# Reading an antibody's interface with Cadherin-23

On a cadherin domain of human Cadherin-23, several beta strands and their adjoining loops form a surface of hydrophobic patches bordered by polar and acidic side chains. Our binder, an antibody Fv, covers it by laying its long CDR-H3 loop along a strand, with other heavy and light loops gathered around.

The target sequence: HFFDTYLLISEDTPVGSSVTQLLAQDMDNDPLVFGVSGEEASRFFAVEPDTGVVWLRQPLDRETKSEFTVEFSVSDHQGVITRKVNIQVGDVNDNAPTF

The starting Fv: VH: EVQLVESGGGLVQPGGSLRLSCAASGFTFSIFYMNWVRQAPGKGLEWVGEIKSKALGYTTHYAESVKGRFTISRDDSKNSLYLQMNSLKTEDTAVYYCARFIRAGMIELGDKPAKEPWGQGTTVTVSS VL: DIVMTQTPLSLSVTPGQPASISCKSSQSLLENNGKTGLNWVLQKPGQSPQRLIYEASNRDSGVPDRFSGSGSGTDFTLKISRVEAEDVGVYYCMQSLGLPTFGQGTKLEIK

Co-folded model of the target and the binder:
Amino acid sequence: HFFDTYLLISEDTPVGSSVTQLLAQDMDNDPLVFGVSGEEASRFFAVEPDTGVVWLRQPLDRETKSEFTVEFSVSDHQGVITRKVNIQVGDVNDNAPTF
Amino acid sequence: EVQLVESGGGLVQPGGSLRLSCAASGFTFSIFYMNWVRQAPGKGLEWVGEIKSKALGYTTHYAESVKGRFTISRDDSKNSLYLQMNSLKTEDTAVYYCARFIRAGMIELGDKPAKEPWGQGTTVTVSS
Amino acid sequence: DIVMTQTPLSLSVTPGQPASISCKSSQSLLENNGKTGLNWVLQKPGQSPQRLIYEASNRDSGVPDRFSGSGSGTDFTLKISRVEAEDVGVYYCMQSLGLPTFGQGTKLEIK
Repeated sequence: HFFDTYLLISEDTPVGSSVTQLLAQDMDNDPLVFGVSGEEASRFFAVEPDTGVVWLRQPLDRETKSEFTVEFSVSDHQGVITRKVNIQVGDVNDNAPTF
Repeated sequence: EVQLVESGGGLVQPGGSLRLSCAASGFTFSIFYMNWVRQAPGKGLEWVGEIKSKALGYTTHYAESVKGRFTISRDDSKNSLYLQMNSLKTEDTAVYYCARFIRAGMIELGDKPAKEPWGQGTTVTVSS
Repeated sequence: DIVMTQTPLSLSVTPGQPASISCKSSQSLLENNGKTGLNWVLQKPGQSPQRLIYEASNRDSGVPDRFSGSGSGTDFTLKISRVEAEDVGVYYCMQSLGLPTFGQGTKLEIK
């Protein structure tokens, strides 16, 4: 089965760049706490817990690794949601969406 | 229930100024981008601009037709979005909507697709 | 800016008959991950706009199955298999690949 959720980022993305923002439309109880799990995922991606902004921690190299399976999370006082996201590493000429 | 309610519309002369407000409820306002869209009488929808979330520095973008004259701001503590309109022209006459649009690069963690609610609109008339 | 062009701009349909609206973008809306940044929005008379279709072909919650979206790349179609009186209004295509832009709108009327 294919992943339901994808994110494309360019291999030229500088370390420290914001690459996406996580949303939780059905969680309206503040405060929210966002996270990422997995040893490899955490080496490459960091999540700001208060805001859900995801940034790049390590350089990307499409020849070395062209995709990641990353599990993101968000919690509030009622529960926790997790979701696996396929992050694909693209060429600089790719037609990637902006955020 | 998610709600967006615009206010502040009215009649103003060319060259004048007006400030619109949009009150949001039913969602965590601070993590979403917010947008203004307008519709001139008898015409189609025209995107006016966006403001990003706090984490992205509240960065704004504007349609060329309003750049330099309109300013979008937000107050997350009041769940409110604003549009300051200066140097108004008769061409700015429209119903103004606030809307929560989701950019293709953002990721909703829930099972349902992210919704894009619109407010009811507030009318701005620029006329001599 | 990504330009969105709709045809026709006006459509008059006998109730129960099909309707078809075309939308063309000035550049591909296909993302490398296979998703398409194309939405359809309906504004009924006297109401605010509301999204009908997201990612070119997915119906939003509560949208009747007589509405269907199709297409990829730069060419998209919204179809209504059997038009009902409640379907009157103006239909817009909207792209979400970049900063949002709308087509001109297609006014659907009952004749």

Every structure and outcome here comes from prediction, and none has been measured. Residues are numbered sequentially along each chain, not by an antibody convention. Each mutant is built from and compared with the current lead, initially the starting Fv.

## The heavy and light loops around the rim

Does heavy R103Y make this Fv a weaker binder? Yes, it is predicted to be weaker. Heavy Arg103 in CDR-H3 hydrogen-bonds to target Thr98 and rests against Phe99. Tyrosine touches target Thr98 but makes neither of the old interactions, suggesting that a long, flexible side chain fits better here.

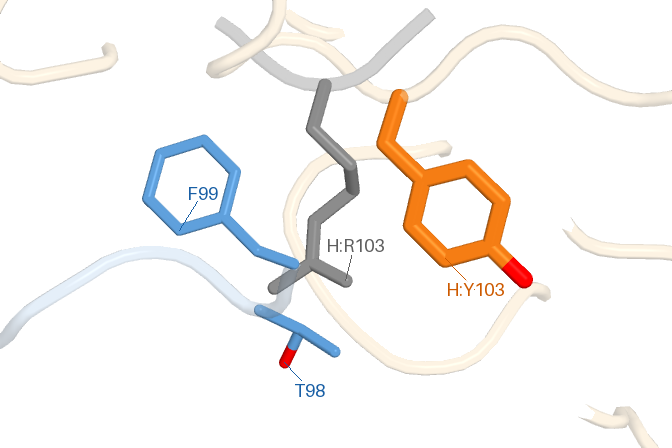
Heavy R103Y beside target Thr98 and Phe99, with the old side chain gray, the new one orange and target residues blue. Each close-up shows one of several predicted models, with close polar atoms joined by dashes; only those that persist from model to model count as bonds in the text.

Is heavy F27L better, worse or the same as the current lead? Worse, by prediction. Heavy Phe27 in CDR-H1 only grazes target Asp28, and leucine has no lasting contact. Heavy Thr28 also loses target Leu32, while heavy Phe32 and Arg100 lose contacts with target Gln25, so the ring may help position its neighbors.

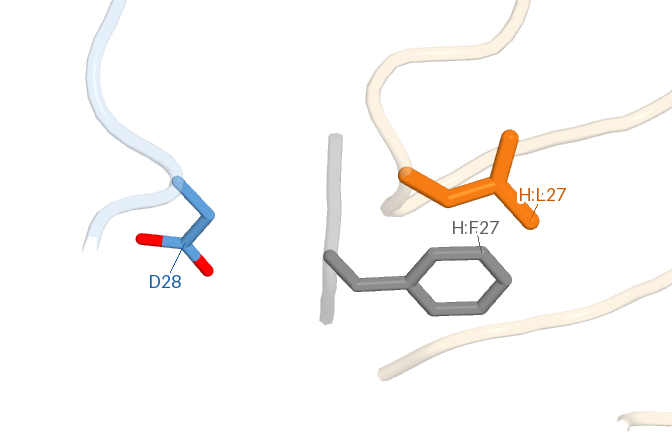
Heavy F27L near target Asp28.

If only improved binding counts, does light N32Y qualify? It doesn't; predicted binding goes down. Light Asn32 in CDR-L1 sits against target Leu8 and Asp94. Tyrosine keeps the first and trades the second for target Gln88, even adding a hydrogen bond there. These contacts don't readily explain the decline.

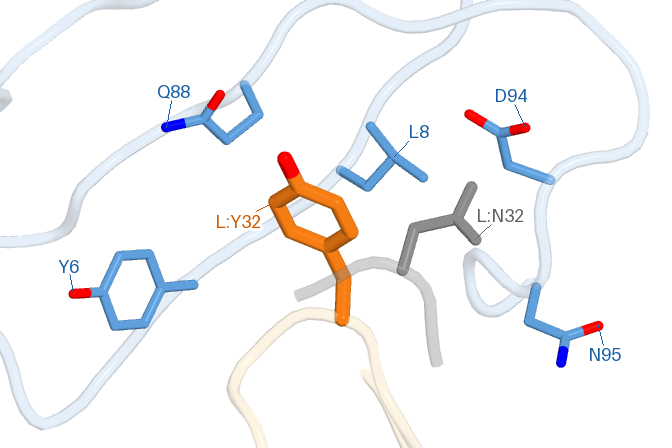
Light N32Y among target Leu8, Gln88 and Asp94.

Would heavy A55I/light E31Q bind any differently from the current lead? Yes, more weakly in the model. In CDR-H2, isoleucine extends alanine's contact with target Thr51 to Glu48 and Val53. In CDR-L1, glutamine gives up glutamate's contact with target Pro97 and merely brushes Asn95. Either mutation could be responsible.

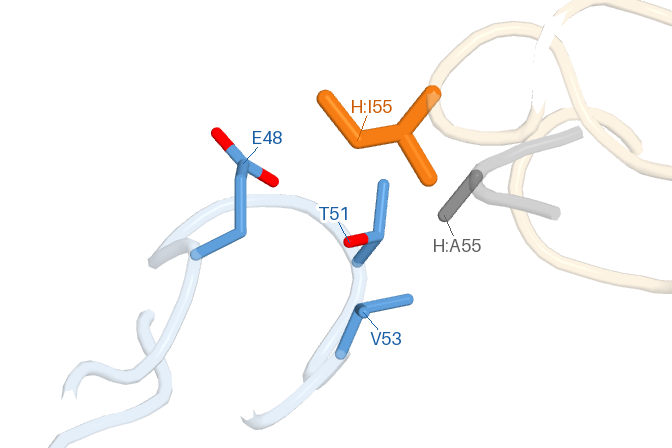
Heavy A55I with target Glu48, Thr51 and Val53.

Does heavy Y33V/light N32K improve recognition of the target? No, predicted recognition is far worse. Heavy Tyr33 in CDR-H1 leans on target Phe99, a contact the smaller valine lacks. Light Lys32 only skims target Leu8, Asp94 and Ala96, where asparagine sits snugly against the first two. Both sites loosen, and their effects can't be separated.

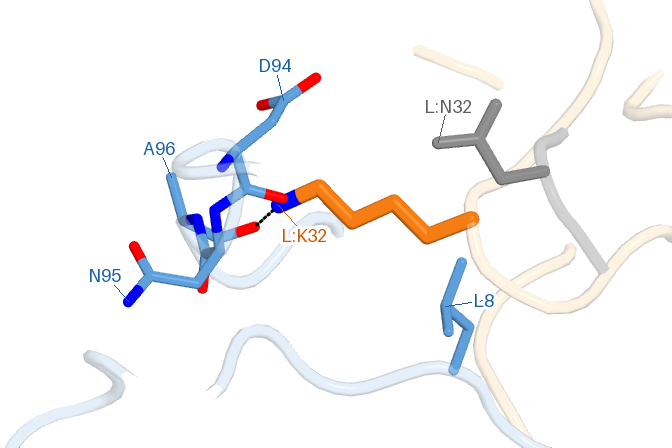
Light N32K near target Leu8, Asp94 and Ala96, with the old binder overlaid on the new pose.

## CDR-H3 along the target strand

Does heavy A104W/M106I weaken the binder? Yes, computed binding is weaker. Tryptophan spreads beyond alanine's contact with target Pro97 to Asn95 and Ala96. Isoleucine keeps methionine's contact with target Leu23 but exchanges Phe99 for Gln21. The added bulk or the lost contact may be the cost, though neither mutation is tested alone.

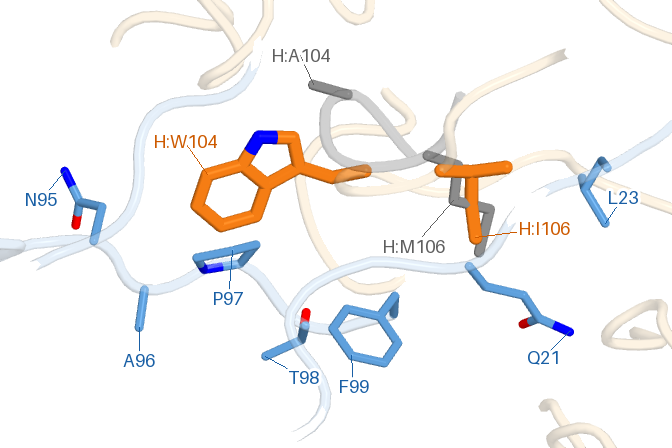
Heavy A104W/M106I with target Gln21, Leu23 and Asn95 through Phe99.

How does heavy I107A compare with the current lead? It is predicted to be far worse. Heavy Ile107 nestles among target Thr5, Thr20, Leu22 and Val85, while its backbone pairs with target Gln21 and Leu23. With alanine, the Fv can't be placed reliably on the target. The larger hydrophobic side chain probably anchors that backbone pairing.

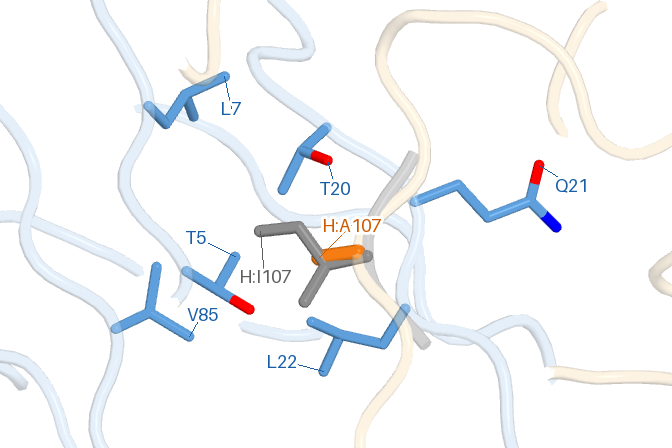
Heavy I107A among target Thr5, Thr20, Leu22 and Val85.

On a budget reserved for gains, does heavy A104G/E108A earn a place? It doesn't; expected binding falls steeply. In the current lead, heavy Ala104 touches target Pro97, and heavy Glu108 lies against target Ala24 and Gln25, with hydrogen bonds to Gln25 and Arg83. Trimming both side chains leaves no trustworthy complex, so the cause stays unresolved.

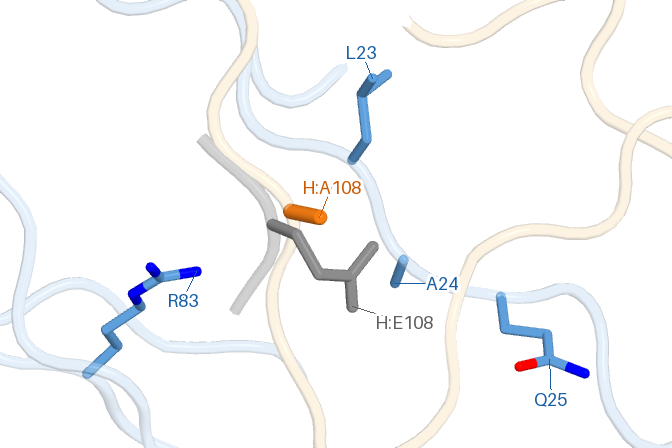
Heavy E108A beside target Ala24, Gln25 and Arg83.

Would heavy F27N/L109T change how well the Fv binds? Yes, it is predicted to bind far more weakly. Heavy Leu109 fills a largely hydrophobic patch formed by target Leu22, Phe34, Ser73, Val74 and Ile81, whereas heavy Phe27 hardly meets the target. The mutant has no dependable binding geometry. Small, polar threonine plausibly suits the patch poorly, but F27L shows that losing the ring can also hurt.

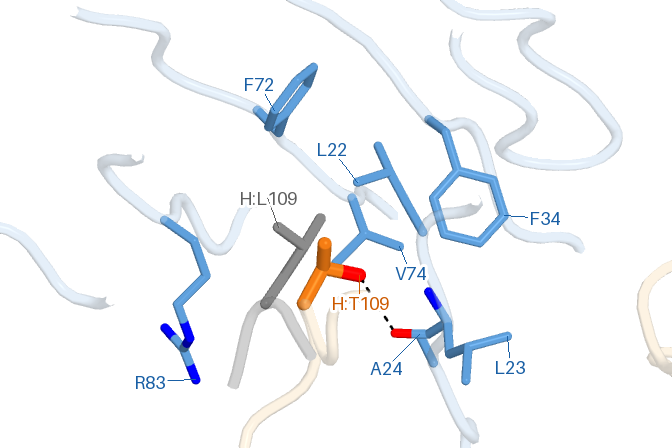
Heavy L109T facing target Leu22, Phe34 and Val74.

## CDR-L1 and CDR-H1 on the flanks

Does light L30Q confer better recognition? No, modeled recognition is about the same. Leucine and glutamine both just brush target Asn95. Heavy Ala104 loses target Pro97 and light Ser28 loses its hydrogen bond to target Asn95, with little apparent cost. The mutation is not kept.

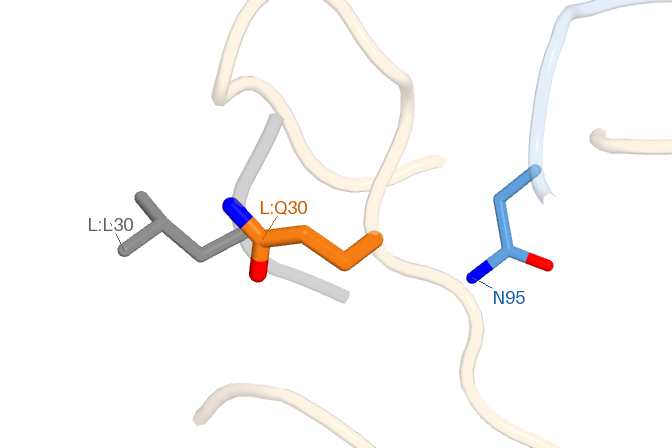
Light L30Q next to target Asn95.

Does heavy S30R/Y33W make a weaker binder? No, a stronger one is predicted. Heavy Ser30 has no stable partner, but arginine forms a salt bridge with target Asp30 and a hydrogen bond to the backbone of target Asp50. Tryptophan preserves tyrosine's contact with target Phe99 and adds a hydrogen bond to Gln21.

Positive charge suits those acidic loops, and tryptophan offers both a broad ring and a hydrogen bond donor, though neither can be credited alone. Both mutations enter the current lead.

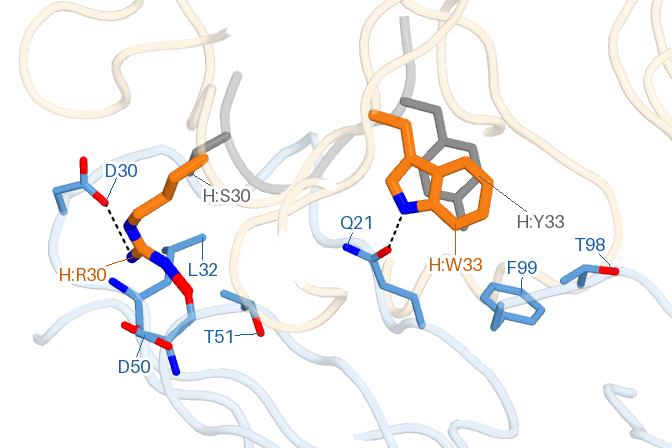
Heavy S30R/Y33W with target Gln21, Asp30, Asp50 and Phe99.

## The edges of CDR-H3 and CDR-H2

Is heavy G105M better, worse or the same as the current lead? About the same, by prediction. Methionine keeps glycine's backbone hydrogen bond to target Thr20 and adds packing against Thr20, Pro97 and Phe99. However, heavy Met106 loses target Phe99 and heavy Arg30 loses its salt bridge, so gains and losses may cancel. Glycine stays.

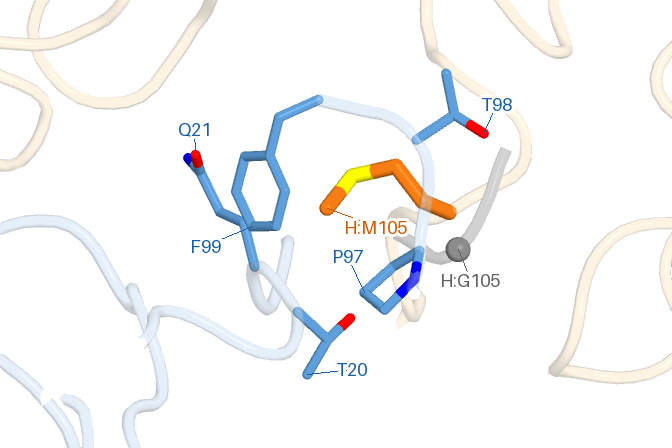
Heavy G105M among target Thr20, Pro97 and Phe99.

Does heavy A114L make the cut if binding has to improve? It does; computed binding goes up. Heavy Ala114 in CDR-H3 scarcely reaches target Gln25, whereas leucine settles against both Leu23 and Gln25. Target Asp26 also gains a salt bridge with heavy Arg100 and contacts with heavy Val2 and Phe27. The fuller fit seems to outweigh contacts lost by heavy Glu108, and A114L joins the current lead.

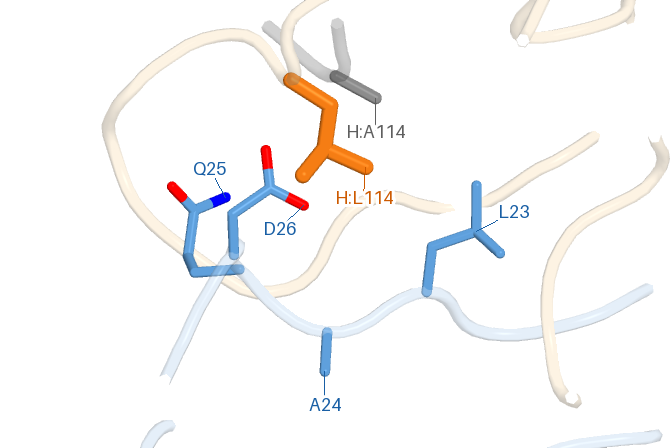
Heavy A114L beside target Leu23, Gln25 and Asp26.

Would heavy S53V leave the Fv binding any differently? Yes, more strongly in the model. Heavy Ser53 in CDR-H2 makes only glancing contact with target Gln21, while valine presses against target Thr51, whose methyl group may favor a nonpolar neighbor. Heavy Ile31 gains target Ala24 and heavy Ala55 gains target Glu48, although some packing at target Pro97 is lost. S53V is carried forward.

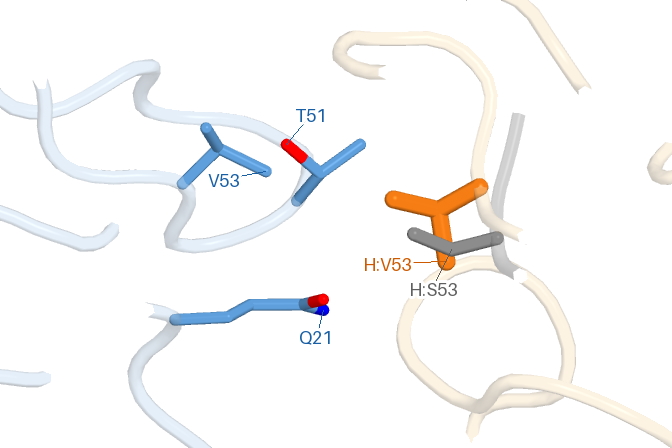
Heavy S53V with target Gln21, Thr51 and Val53.

## CDR-H3 beside target Gln25 and Asp26

Does heavy E108Q improve recognition? No, predicted recognition is essentially unaffected. In the current lead, heavy Glu108 holds target Arg83 through a backbone hydrogen bond, which glutamine makes too. The negative charge appears dispensable in this setting, but with no gain, glutamate stays.

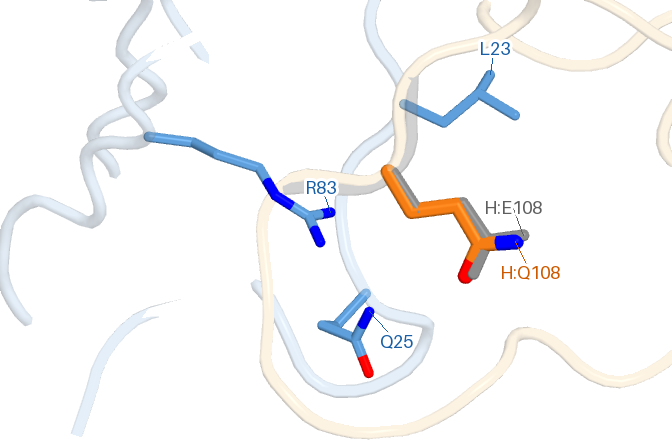
Heavy E108Q near target Leu23, Gln25 and Arg83.

Does heavy K112N weaken binding? No, expected binding is about unchanged. Lysine and asparagine both hydrogen-bond to target Gln25 through their backbone, which probably explains why the swap matters so little. The current lead keeps lysine.

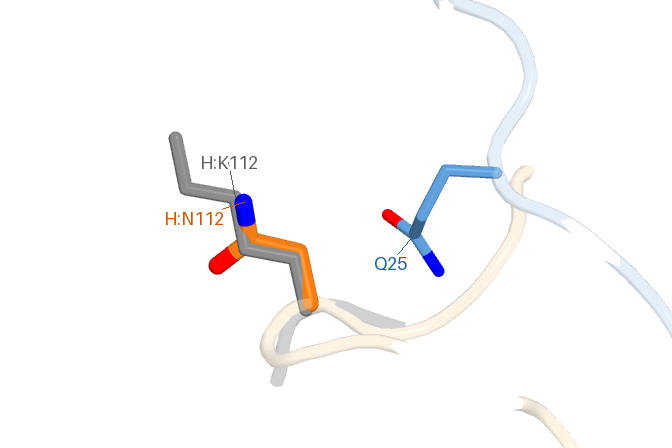
Heavy K112N next to target Gln25.

Where does heavy K115Y stand against the current lead? Roughly level in predicted binding. Heavy Lys115 only grazes target Asp26, and tyrosine finds no consistent partner. Losses elsewhere, including the heavy Arg30 salt bridge, have little apparent effect. The mutation is not adopted.

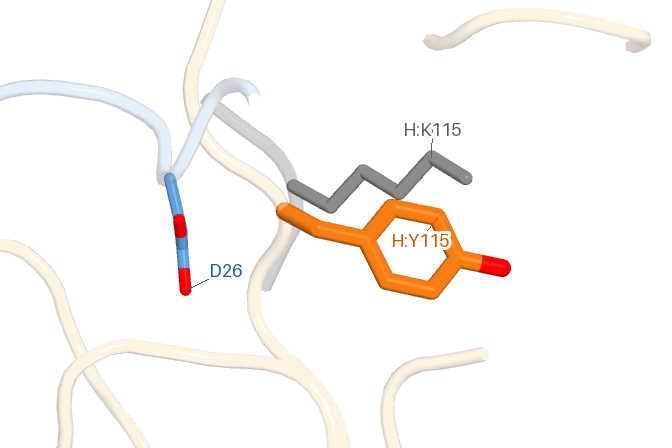
Heavy K115Y near target Asp26.

## The interface as a whole

The best design carries heavy S30R/Y33W/S53V/A114L and an unchanged light chain. It is predicted to bind far better than the starting Fv, and its interface is modeled with confidence.

Its sequence: VH: EVQLVESGGGLVQPGGSLRLSCAASGFTFRIFWMNWVRQAPGKGLEWVGEIKVKALGYTTHYAESVKGRFTISRDDSKNSLYLQMNSLKTEDTAVYYCARFIRAGMIELGDKPLKEPWGQGTTVTVSS VL: DIVMTQTPLSLSVTPGQPASISCKSSQSLLENNGKTGLNWVLQKPGQSPQRLIYEASNRDSGVPDRFSGSGSGTDFTLKISRVEAEDVGVYYCMQSLGLPTFGQGTKLEIK

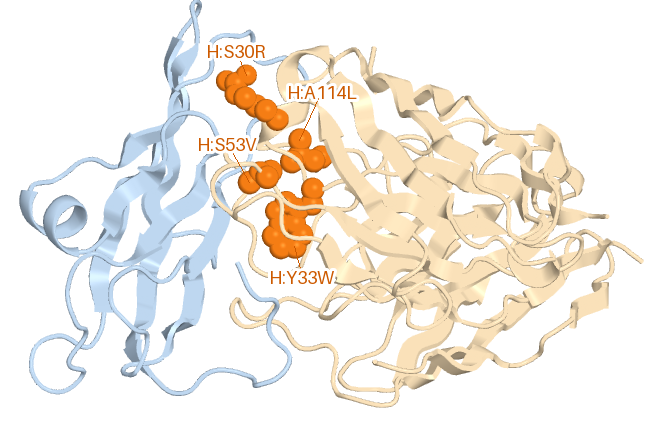
The final complex, with the target pale blue, the binder pale orange and the side chains of heavy S30R/Y33W/S53V/A114L as orange spheres.

The predictions favor a CDR-H3 that pairs its backbone with target Gln21 and Leu23 while setting sizable hydrophobic side chains, heavy Ile107 and Leu109, against target Leu22, Phe34, Val74 and Val85. Around that core, they favor leucine at heavy 114 against target Leu23 and Gln25, and valine at heavy 53 against target Thr51. Arginine at heavy 30 by the acidic loops and tryptophan at heavy 33 by target Phe99 are supported as a pair.

The single mutations at heavy 105, 108, 112 and 115 and light 30, where the original contacts are slight or run through the backbone, make little predicted difference. What the predictions discourage is shrinking heavy Ile107 to alanine and making the swaps tried at heavy Phe27, heavy Arg103 and light Asn32. Paired mutants also suggest caution about shrinking heavy 33 or 109, or resizing heavy Ala104. Extra contact alone is no guarantee: the favored designs keep the hydrophobic core intact and add well-matched side chains around it.